Mutating a minibinder against methylmalonyl-CoA epimerase

The starting design is a helical, 93-residue minibinder set against methylmalonyl-CoA epimerase from a Candidatus Aminicenantes bacterium. No experiments inform this account; every structure and binding effect is a computational prediction.

Target sequence: MKIKKIDHIGIAVENLEASLEYWADKLGLERGESEAIPERGVKVAYLYPEKGPALEFITPWGEESPVRKFLENRGEGVHHLCFKVENLKAVMAELKEKGLSFLQEEPVRGAAGAQVAFIHPRVFNGVLLEFKEKKPKKEVKDKRK

Starting binder sequence: GDSDAIEEIADAFIYMLTQAFAGPDDDIEEAQRLMRALQRARSEDDLEAVLDEMKRQGFLDIDAALRNMQRYAEERGDRELQRMLERVRRRFQ

Predicted structure:
Amino acid sequence: MKIKKIDHIGIAVENLEASLEYWADKLGLERGESEAIPERGVKVAYLYPEKGPALEFITPWGEESPVRKFLENRGEGVHHLCFKVENLKAVMAELKEKGLSFLQEEPVRGAAGAQVAFIHPRVFNGVLLEFKEKKPKKEVKDKRK
Amino acid sequence: GDSDAIEEIADAFIYMLTQAFAGPDDDIEEAQRLMRALQRARSEDDLEAVLDEMKRQGFLDIDAALRNMQRYAEERGDRELQRMLERVRRRFQ
Repeated sequence: MKIKKIDHIGIAVENLEASLEYWADKLGLERGESEAIPERGVKVAYLYPEKGPALEFITPWGEESPVRKFLENRGEGVHHLCFKVENLKAVMAELKEKGLSFLQEEPVRGAAGAQVAFIHPRVFNGVLLEFKEKKPKKEVKDKRK
Repeated sequence: GDSDAIEEIADAFIYMLTQAFAGPDDDIEEAQRLMRALQRARSEDDLEAVLDEMKRQGFLDIDAALRNMQRYAEERGDRELQRMLERVRRRFQ
């Protein structure tokens, strides 16, 4: 198992801009990029503490969004935790041998083409876990994945 | 090509389905079955069969999700994805 670090903590919110402004102002967090991901029905934005994982704020975008269902059922709050790993397929295989199941059979393409996979929150005390593969240091092959 | 468009649509639905199945009362085995079917889809017919099943179960508004993707494809000028989405959407309108 080669978990490198916690990459980010995902936080679902109703009003992205209001939340970003409030959190950044009150906690002194550095504001990063905002991006709509229309094909996935979400808008994301990042706030950065001085050290440690980013805070990834997510909010519904478009006519259909899976985040809307989360907000309806759970309200605003921590949505997921993301671990960064060296080799996602190897981590998945190791965890499967320990009796754990991922929602996906194989890695899938996440934001910015990253390889990701998820474990349902029932497995880890109500926390949706994302596993994200560390990107190569340079682009030696097709990087659309 | 058509295989790239199918994969892109499937990946988007896998992501959305992951988020939709984040509740404590979810049927995880059913979610895994749908994810597996999406990841294994190799043809338009494969993809549509999975989307039909997802529509019957009501986890996502498939028509609305496809409309989001259509706007995305149009904004990018991705004509292969646009054509694929047009064919798939006809099944769900």

Binder helix 1 lies across target R40, P66, V108 and F118, and the following loop reaches target H120. Helix 2 follows the target's F102–P107 loop, while helix 4 meets target P38, E39 and G62–E64. Each step mutates the running best, initially this design.

Step 1 is A31E+Q39R, in helix 2. Binder A31 grazes target L103, and binder Q39 hydrogen-bonds to the target backbone at E105–P107. The variant is predicted to engage the target far less tightly than the running best does. E31 finds no steady partner, R39 keeps only the bond to target P107, and hydrogen bonds to target H120 disappear. Glutamine's amide, both donor and acceptor, may suit this exposed backbone better than arginine does.

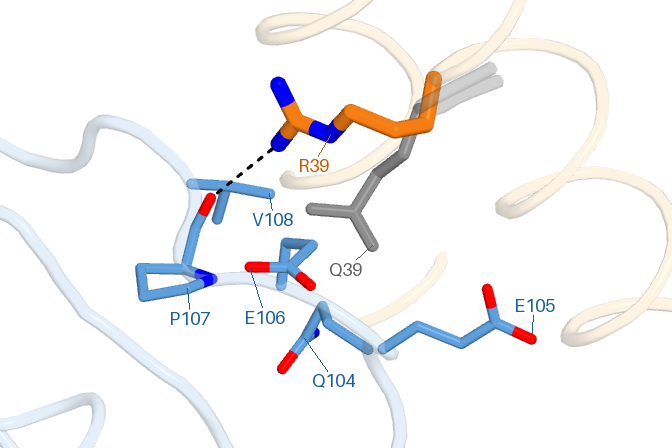
Binder Q39R beside target Q104–V108, with the old side chain gray, the new one orange and target residues blue. Dashes in these pictures mark polar contacts in a single prediction; the text goes by what most predictions agree on, which may be fewer bonds.

Step 2 is I28H+F59I. Binder I28, in helix 2, rests against target H120 and R122, while loop residue F59 only brushes target K69. Taken together, the mutations appear to disfavor predicted binding. H28 retains target H120 but loses R122, and I59 has no lasting contact. A polar ring may fit here less well than an aliphatic side chain, though either mutation could be responsible.

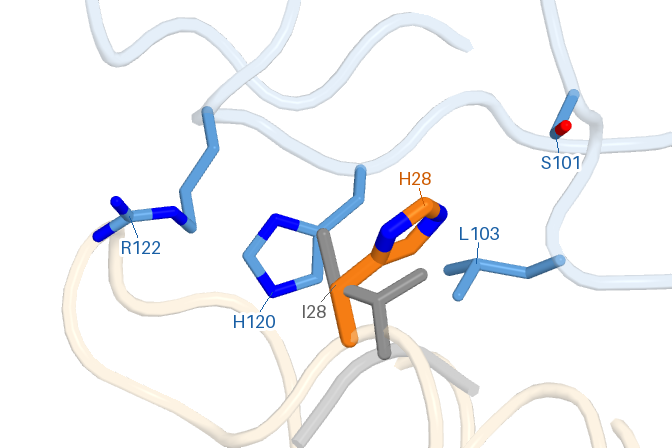
Binder I28H with target S101, L103, H120 and R122.

Step 3 is A65K+N68Y, in helix 4. Binder A65 touches target E64, and binder N68 hydrogen-bonds to the backbone of target E63 and E64. If these mutations were made, binding would probably be severely compromised. The model cannot place this variant reliably, so its contacts are unknown. Tyrosine plausibly cannot reproduce the short asparagine's backbone bonds.

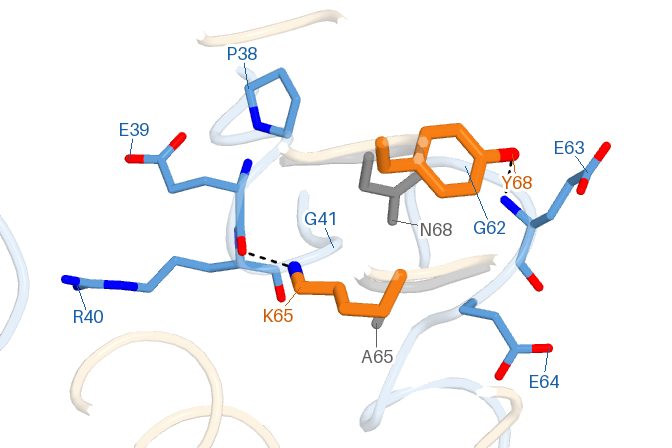
Binder N68Y and A65K near target P38–G41 and G62–E64.

Step 4 is M16W+D26N. Binder M16, in helix 1, lies against target R40 and P66, and loop residue D26 hydrogen-bonds to target H120 and R122. Benchmarked against the running best, the variant ranks lower for predicted binding. W16 spreads over target E39–G41 and E64–P66, but binder L60 and A65 lose target E64, and N26 only skims its former partners. The indole may displace neighboring contacts, or the aspartate's charge may be missed.

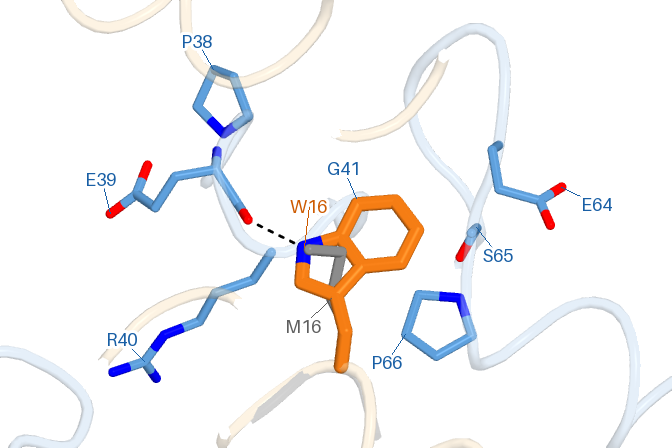
Binder M16W among target P38–G41 and E64–P66.

Step 5 is Y15W+A20I, in helix 1. Binder Y15 leans on target R40, and binder A20 scarcely reaches target P66 and K69. The pair strengthens predicted binding and becomes the running best. W15 now covers target V42, P66 and F118 as well as R40, while I20 settles against target P66 and bonds to K69 through its own backbone. Fuller burial of this nonpolar patch probably outweighs binder D26 losing target H120, though the credit cannot be divided.

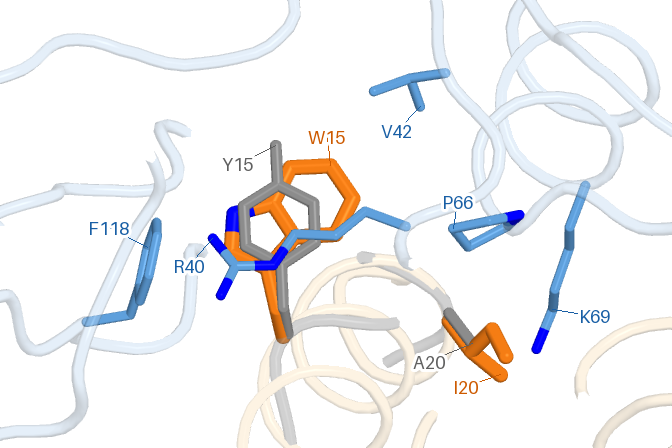
Binder Y15W and A20I with target R40, V42, P66, K69 and F118.

Step 6 is A12D+R71V. Binder A12, in helix 1, touches target E39, and binder R71, in helix 4, lies against target W61. After these mutations, the predicted affinity is much lower. D12 holds no steady contact, and V71 merely grazes the distant target S101, suggesting that the binder has shifted. Repulsion between the new aspartate and target E39 is a plausible cause.

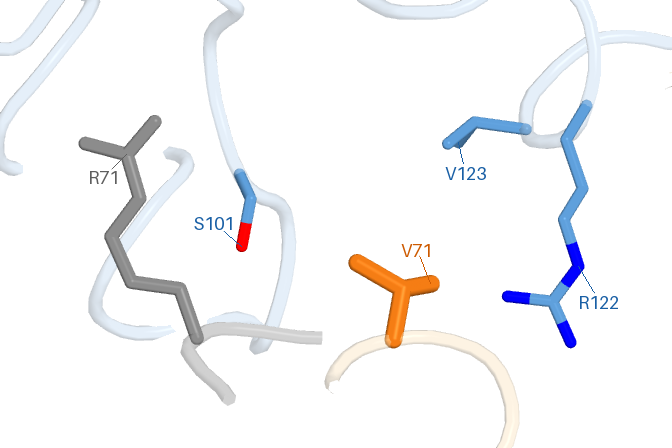
Binder R71V near target S101, R122 and V123, with the old binder laid onto the new pose.

Step 7 is F59Y+R71V. Binder F59 has no stable target contact at this point, and binder R71 still rests on target W61. The variant is predicted to engage the target more tightly and becomes the running best. V71 sits against target P38 and W61, whose rings plausibly suit a compact hydrophobic residue. Y59 remains off the interface, so contacts cannot explain any part it plays. This result also points to A12D as the liability in step 6.

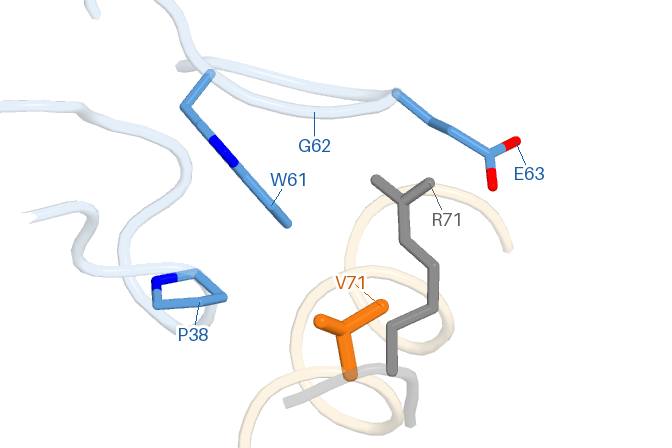
Binder R71V with target P38 and W61–E63.

Step 8 is Q19R+R40Y. Binder Q19, in helix 1, touches target P66 and hydrogen-bonds to H79; binder R40, in helix 2, forms a salt bridge with target E105. Together, the mutations appear to strongly disfavor predicted binding. R19 reaches target F118 but gives up the hydrogen bond, and binder W15 loses F118. Y40 cannot form the salt bridge, although binder R36 takes it over. Arginine may be crowding the patch that the tryptophan occupies.

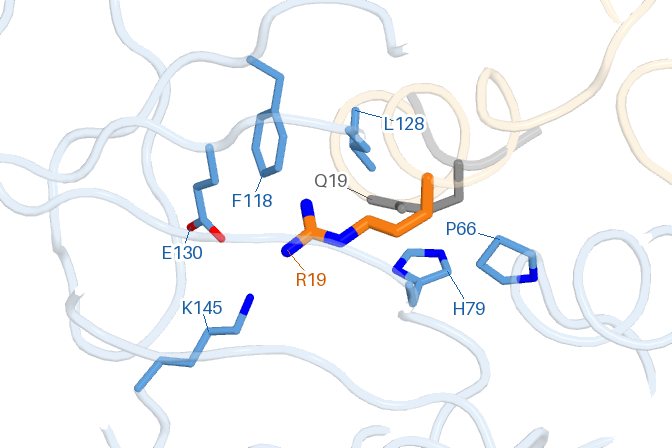
Binder Q19R with target P66, H79, F118, L128, E130 and K145.

Step 9 is A12L+M35T. Binder A12 adjoins target E39, and binder M35, in helix 2, lies on target L103 and Q104. If these mutations were made, binding would probably be greatly compromised. L12 adds target R40 and T35 keeps methionine's partners, but binder D11 loses target V108 and binder Q39 loses its bond to target P107. Extra bulk at 12 or a shorter, helix-disfavoring residue at 35 may unseat these neighbors.

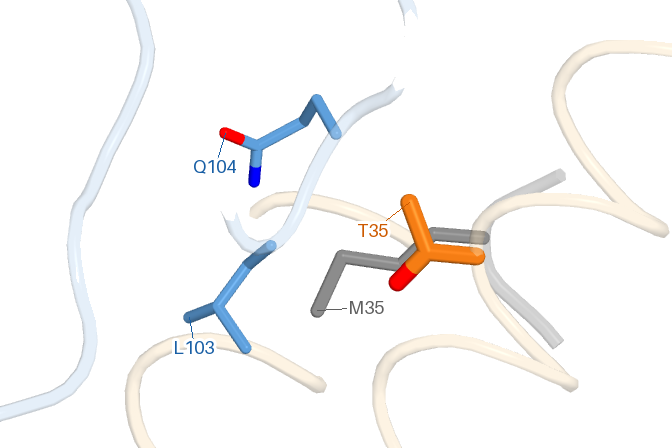
Binder M35T with target L103 and Q104.

Step 10 is A12D+D26I. Binder A12 sits by target E39, and binder D26 now forms a salt bridge with target K69. Against the running best, the variant ranks far lower for predicted binding. No dependable binding arrangement emerges. The pair presumably brings like charges together at one site while removing a favorable charge pair at another.

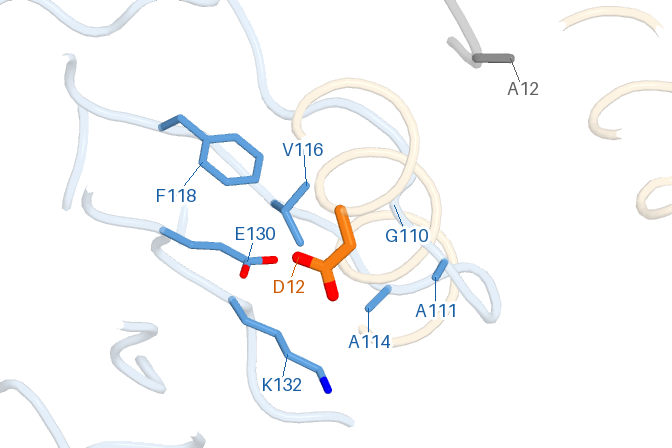
Binder A12D with target G110, A111, A114, V116, F118, E130 and K132, the variant laid onto the earlier design's pose.

Step 11 is A12D+M69H. Both binder A12 and binder M69, in helix 4, touch target E39. The combination sharply weakens predicted binding, and again the binder's placement is uncertain. A12D has now fared badly with three different partners, which implicates the aspartate and leaves the effect of M69H unresolved.

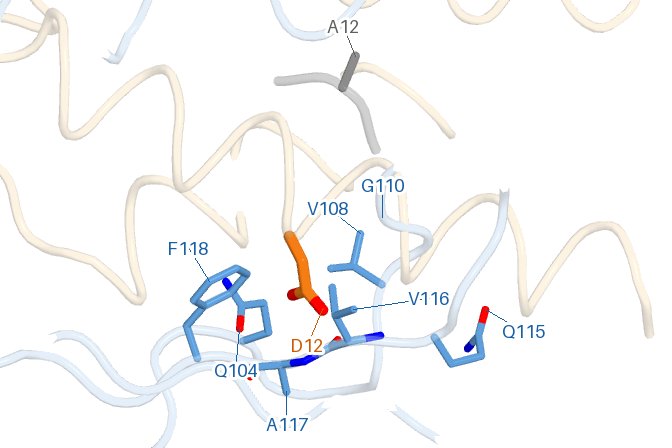
Binder A12D with target Q104, V108, G110 and Q115–F118, the variant laid onto the earlier design's pose.

Step 12 is I28V+R36M, in helix 2. Binder I28 contacts target H120 and R122, and binder R36 lies along target E105. After these mutations, the predicted affinity is about the same, and they are not carried forward. Both replacements keep the old contacts. Valine apparently supplies enough aliphatic surface, and the charge at 36 may be dispensable while binder R40 pairs with target E105.

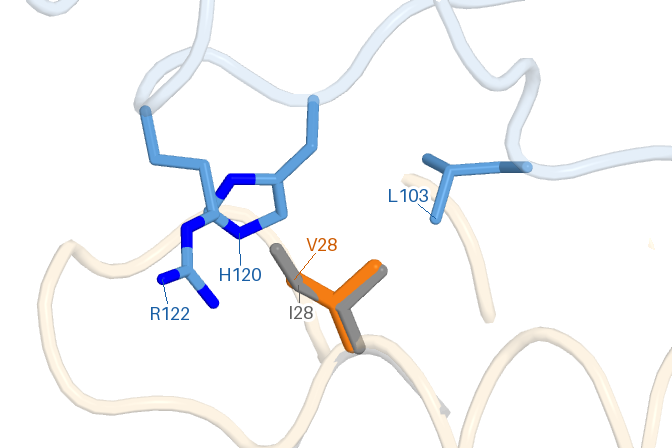
Binder I28V with target L103, H120 and R122.

Step 13 is T18W+I20M, in helix 1. Binder T18 hydrogen-bonds to target Q104 and touches L103 and F118, while binder I20 meets target P66 and K69. The variant is predicted to engage the target less tightly than the running best does. W18 reaches target H79, H80, F118 and L128 but drops the Q104 bond, and M20 stays by target P66 and K69. Binder W15 leaves target V42 and P66, suggesting that the two tryptophans compete for room.

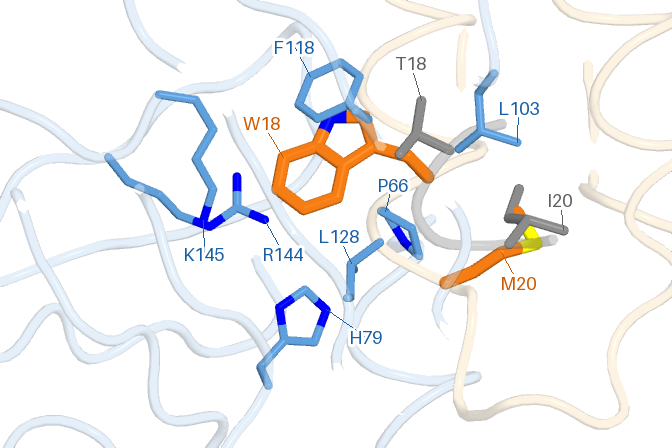
Binder T18W and I20M with target P66, H79, L103, F118, L128, R144 and K145.

Step 14 is A22Y+Q32F. Binder A22, ending helix 1, touches target P121; binder Q32, in helix 2, hydrogen-bonds to target S101 and the F102 backbone. As a pair, the mutations appear to disfavor predicted binding heavily. Y22 turns toward target F70 and R74, F32 retains only target L103, and binder G23 loses its bond to target H120. The new aromatic contacts probably fail to repay the lost hydrogen bonds.

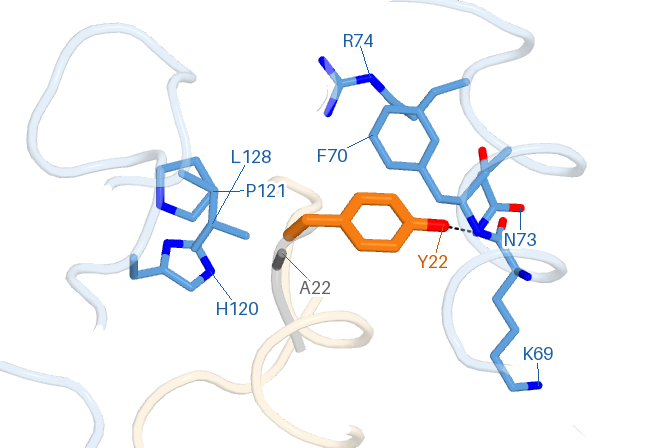
Binder A22Y with target K69, F70, N73, R74, H120, P121 and L128.

Step 15 is R67Y+E75V, in helix 4. Binder R67 forms a salt bridge with target E63, and binder E75 is only marginally in contact with target P38. If these mutations were made, binding would probably be badly compromised. The variant yields no trustworthy complex. Losing the positive charge facing this acidic loop is the likelier cause, though it is not isolated.

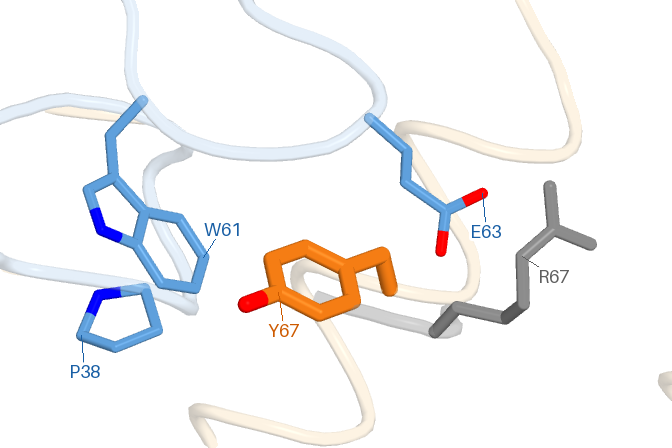
Binder R67Y with target P38, W61 and E63, the variant laid onto the earlier design's pose.

Step 16 is L60F+A65L. Binder loop residue L60 and helix 4 residue A65 both touch target E64. Benchmarked against the running best, the variant ranks about equally for predicted binding and is not kept. F60 retains target E64, whereas L65 only brushes it and target E39. Binder M16 gains target E64 and S65 but loses R40, and binder I20 loses target P66, so gains and losses may cancel.

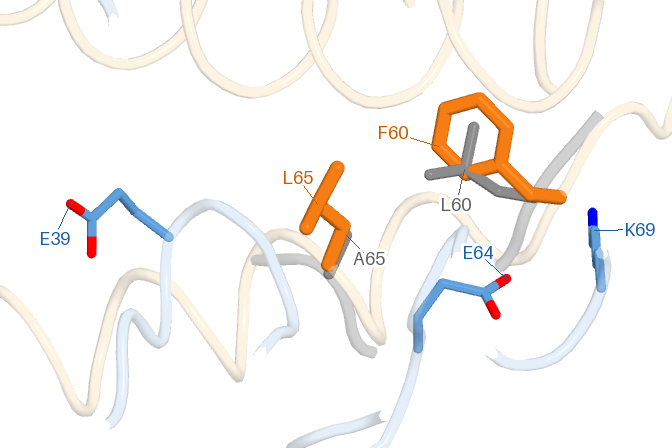
Binder L60F and A65L with target E39, E64 and K69.

The best design overall carries Y15W+A20I+F59Y+R71V. It is predicted to bind far better than the starting design, with a confidently modelled interface.

Final binder sequence: GDSDAIEEIADAFIWMLTQIFAGPDDDIEEAQRLMRALQRARSEDDLEAVLDEMKRQGYLDIDAALRNMQVYAEERGDRELQRMLERVRRRFQ

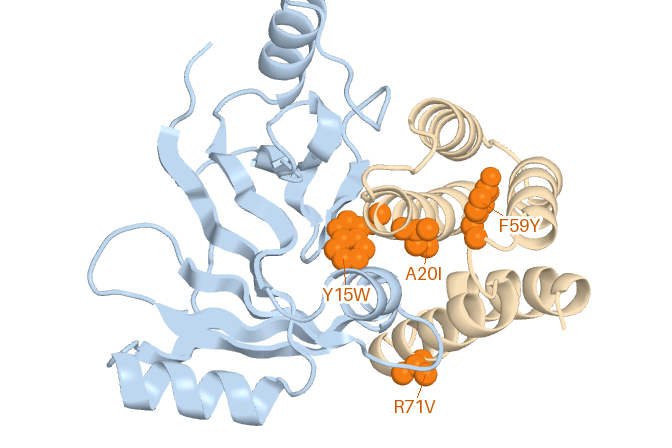
The final complex, with the target pale blue, the binder pale orange and side chains that differ from the start as orange spheres.

Because the mutations came in pairs, preferences at single positions remain inferences. The predictions favor hydrophobic cover in two places: binder W15 and I20 over the target patch around V42, P66 and F118, and binder V71 against target P38 and W61. Binder Y59 accompanies a gain without touching the target.

Around these, the predictions favor keeping the binder's polar anchors: T18 to target Q104, Q19 to target H79, Q32 and Q39 along the target's S101–P107 loop, and N68 on the target's E63–E64 backbone. They also favor complementary charges, with binder D26 facing target K69, binder R40 facing target E105 and binder R67 facing target E63. Binder position 28 accepts isoleucine or valine, and positions 36, 60 and 65 appear to tolerate the hydrophobic replacements tried.

The predictions favor leaving binder position 12 as alanine, and above all avoiding aspartate there, beside target E39. They also argue against large side chains at binder positions 16, 18, 19 and 22, where broader contact comes with the loss of existing interactions.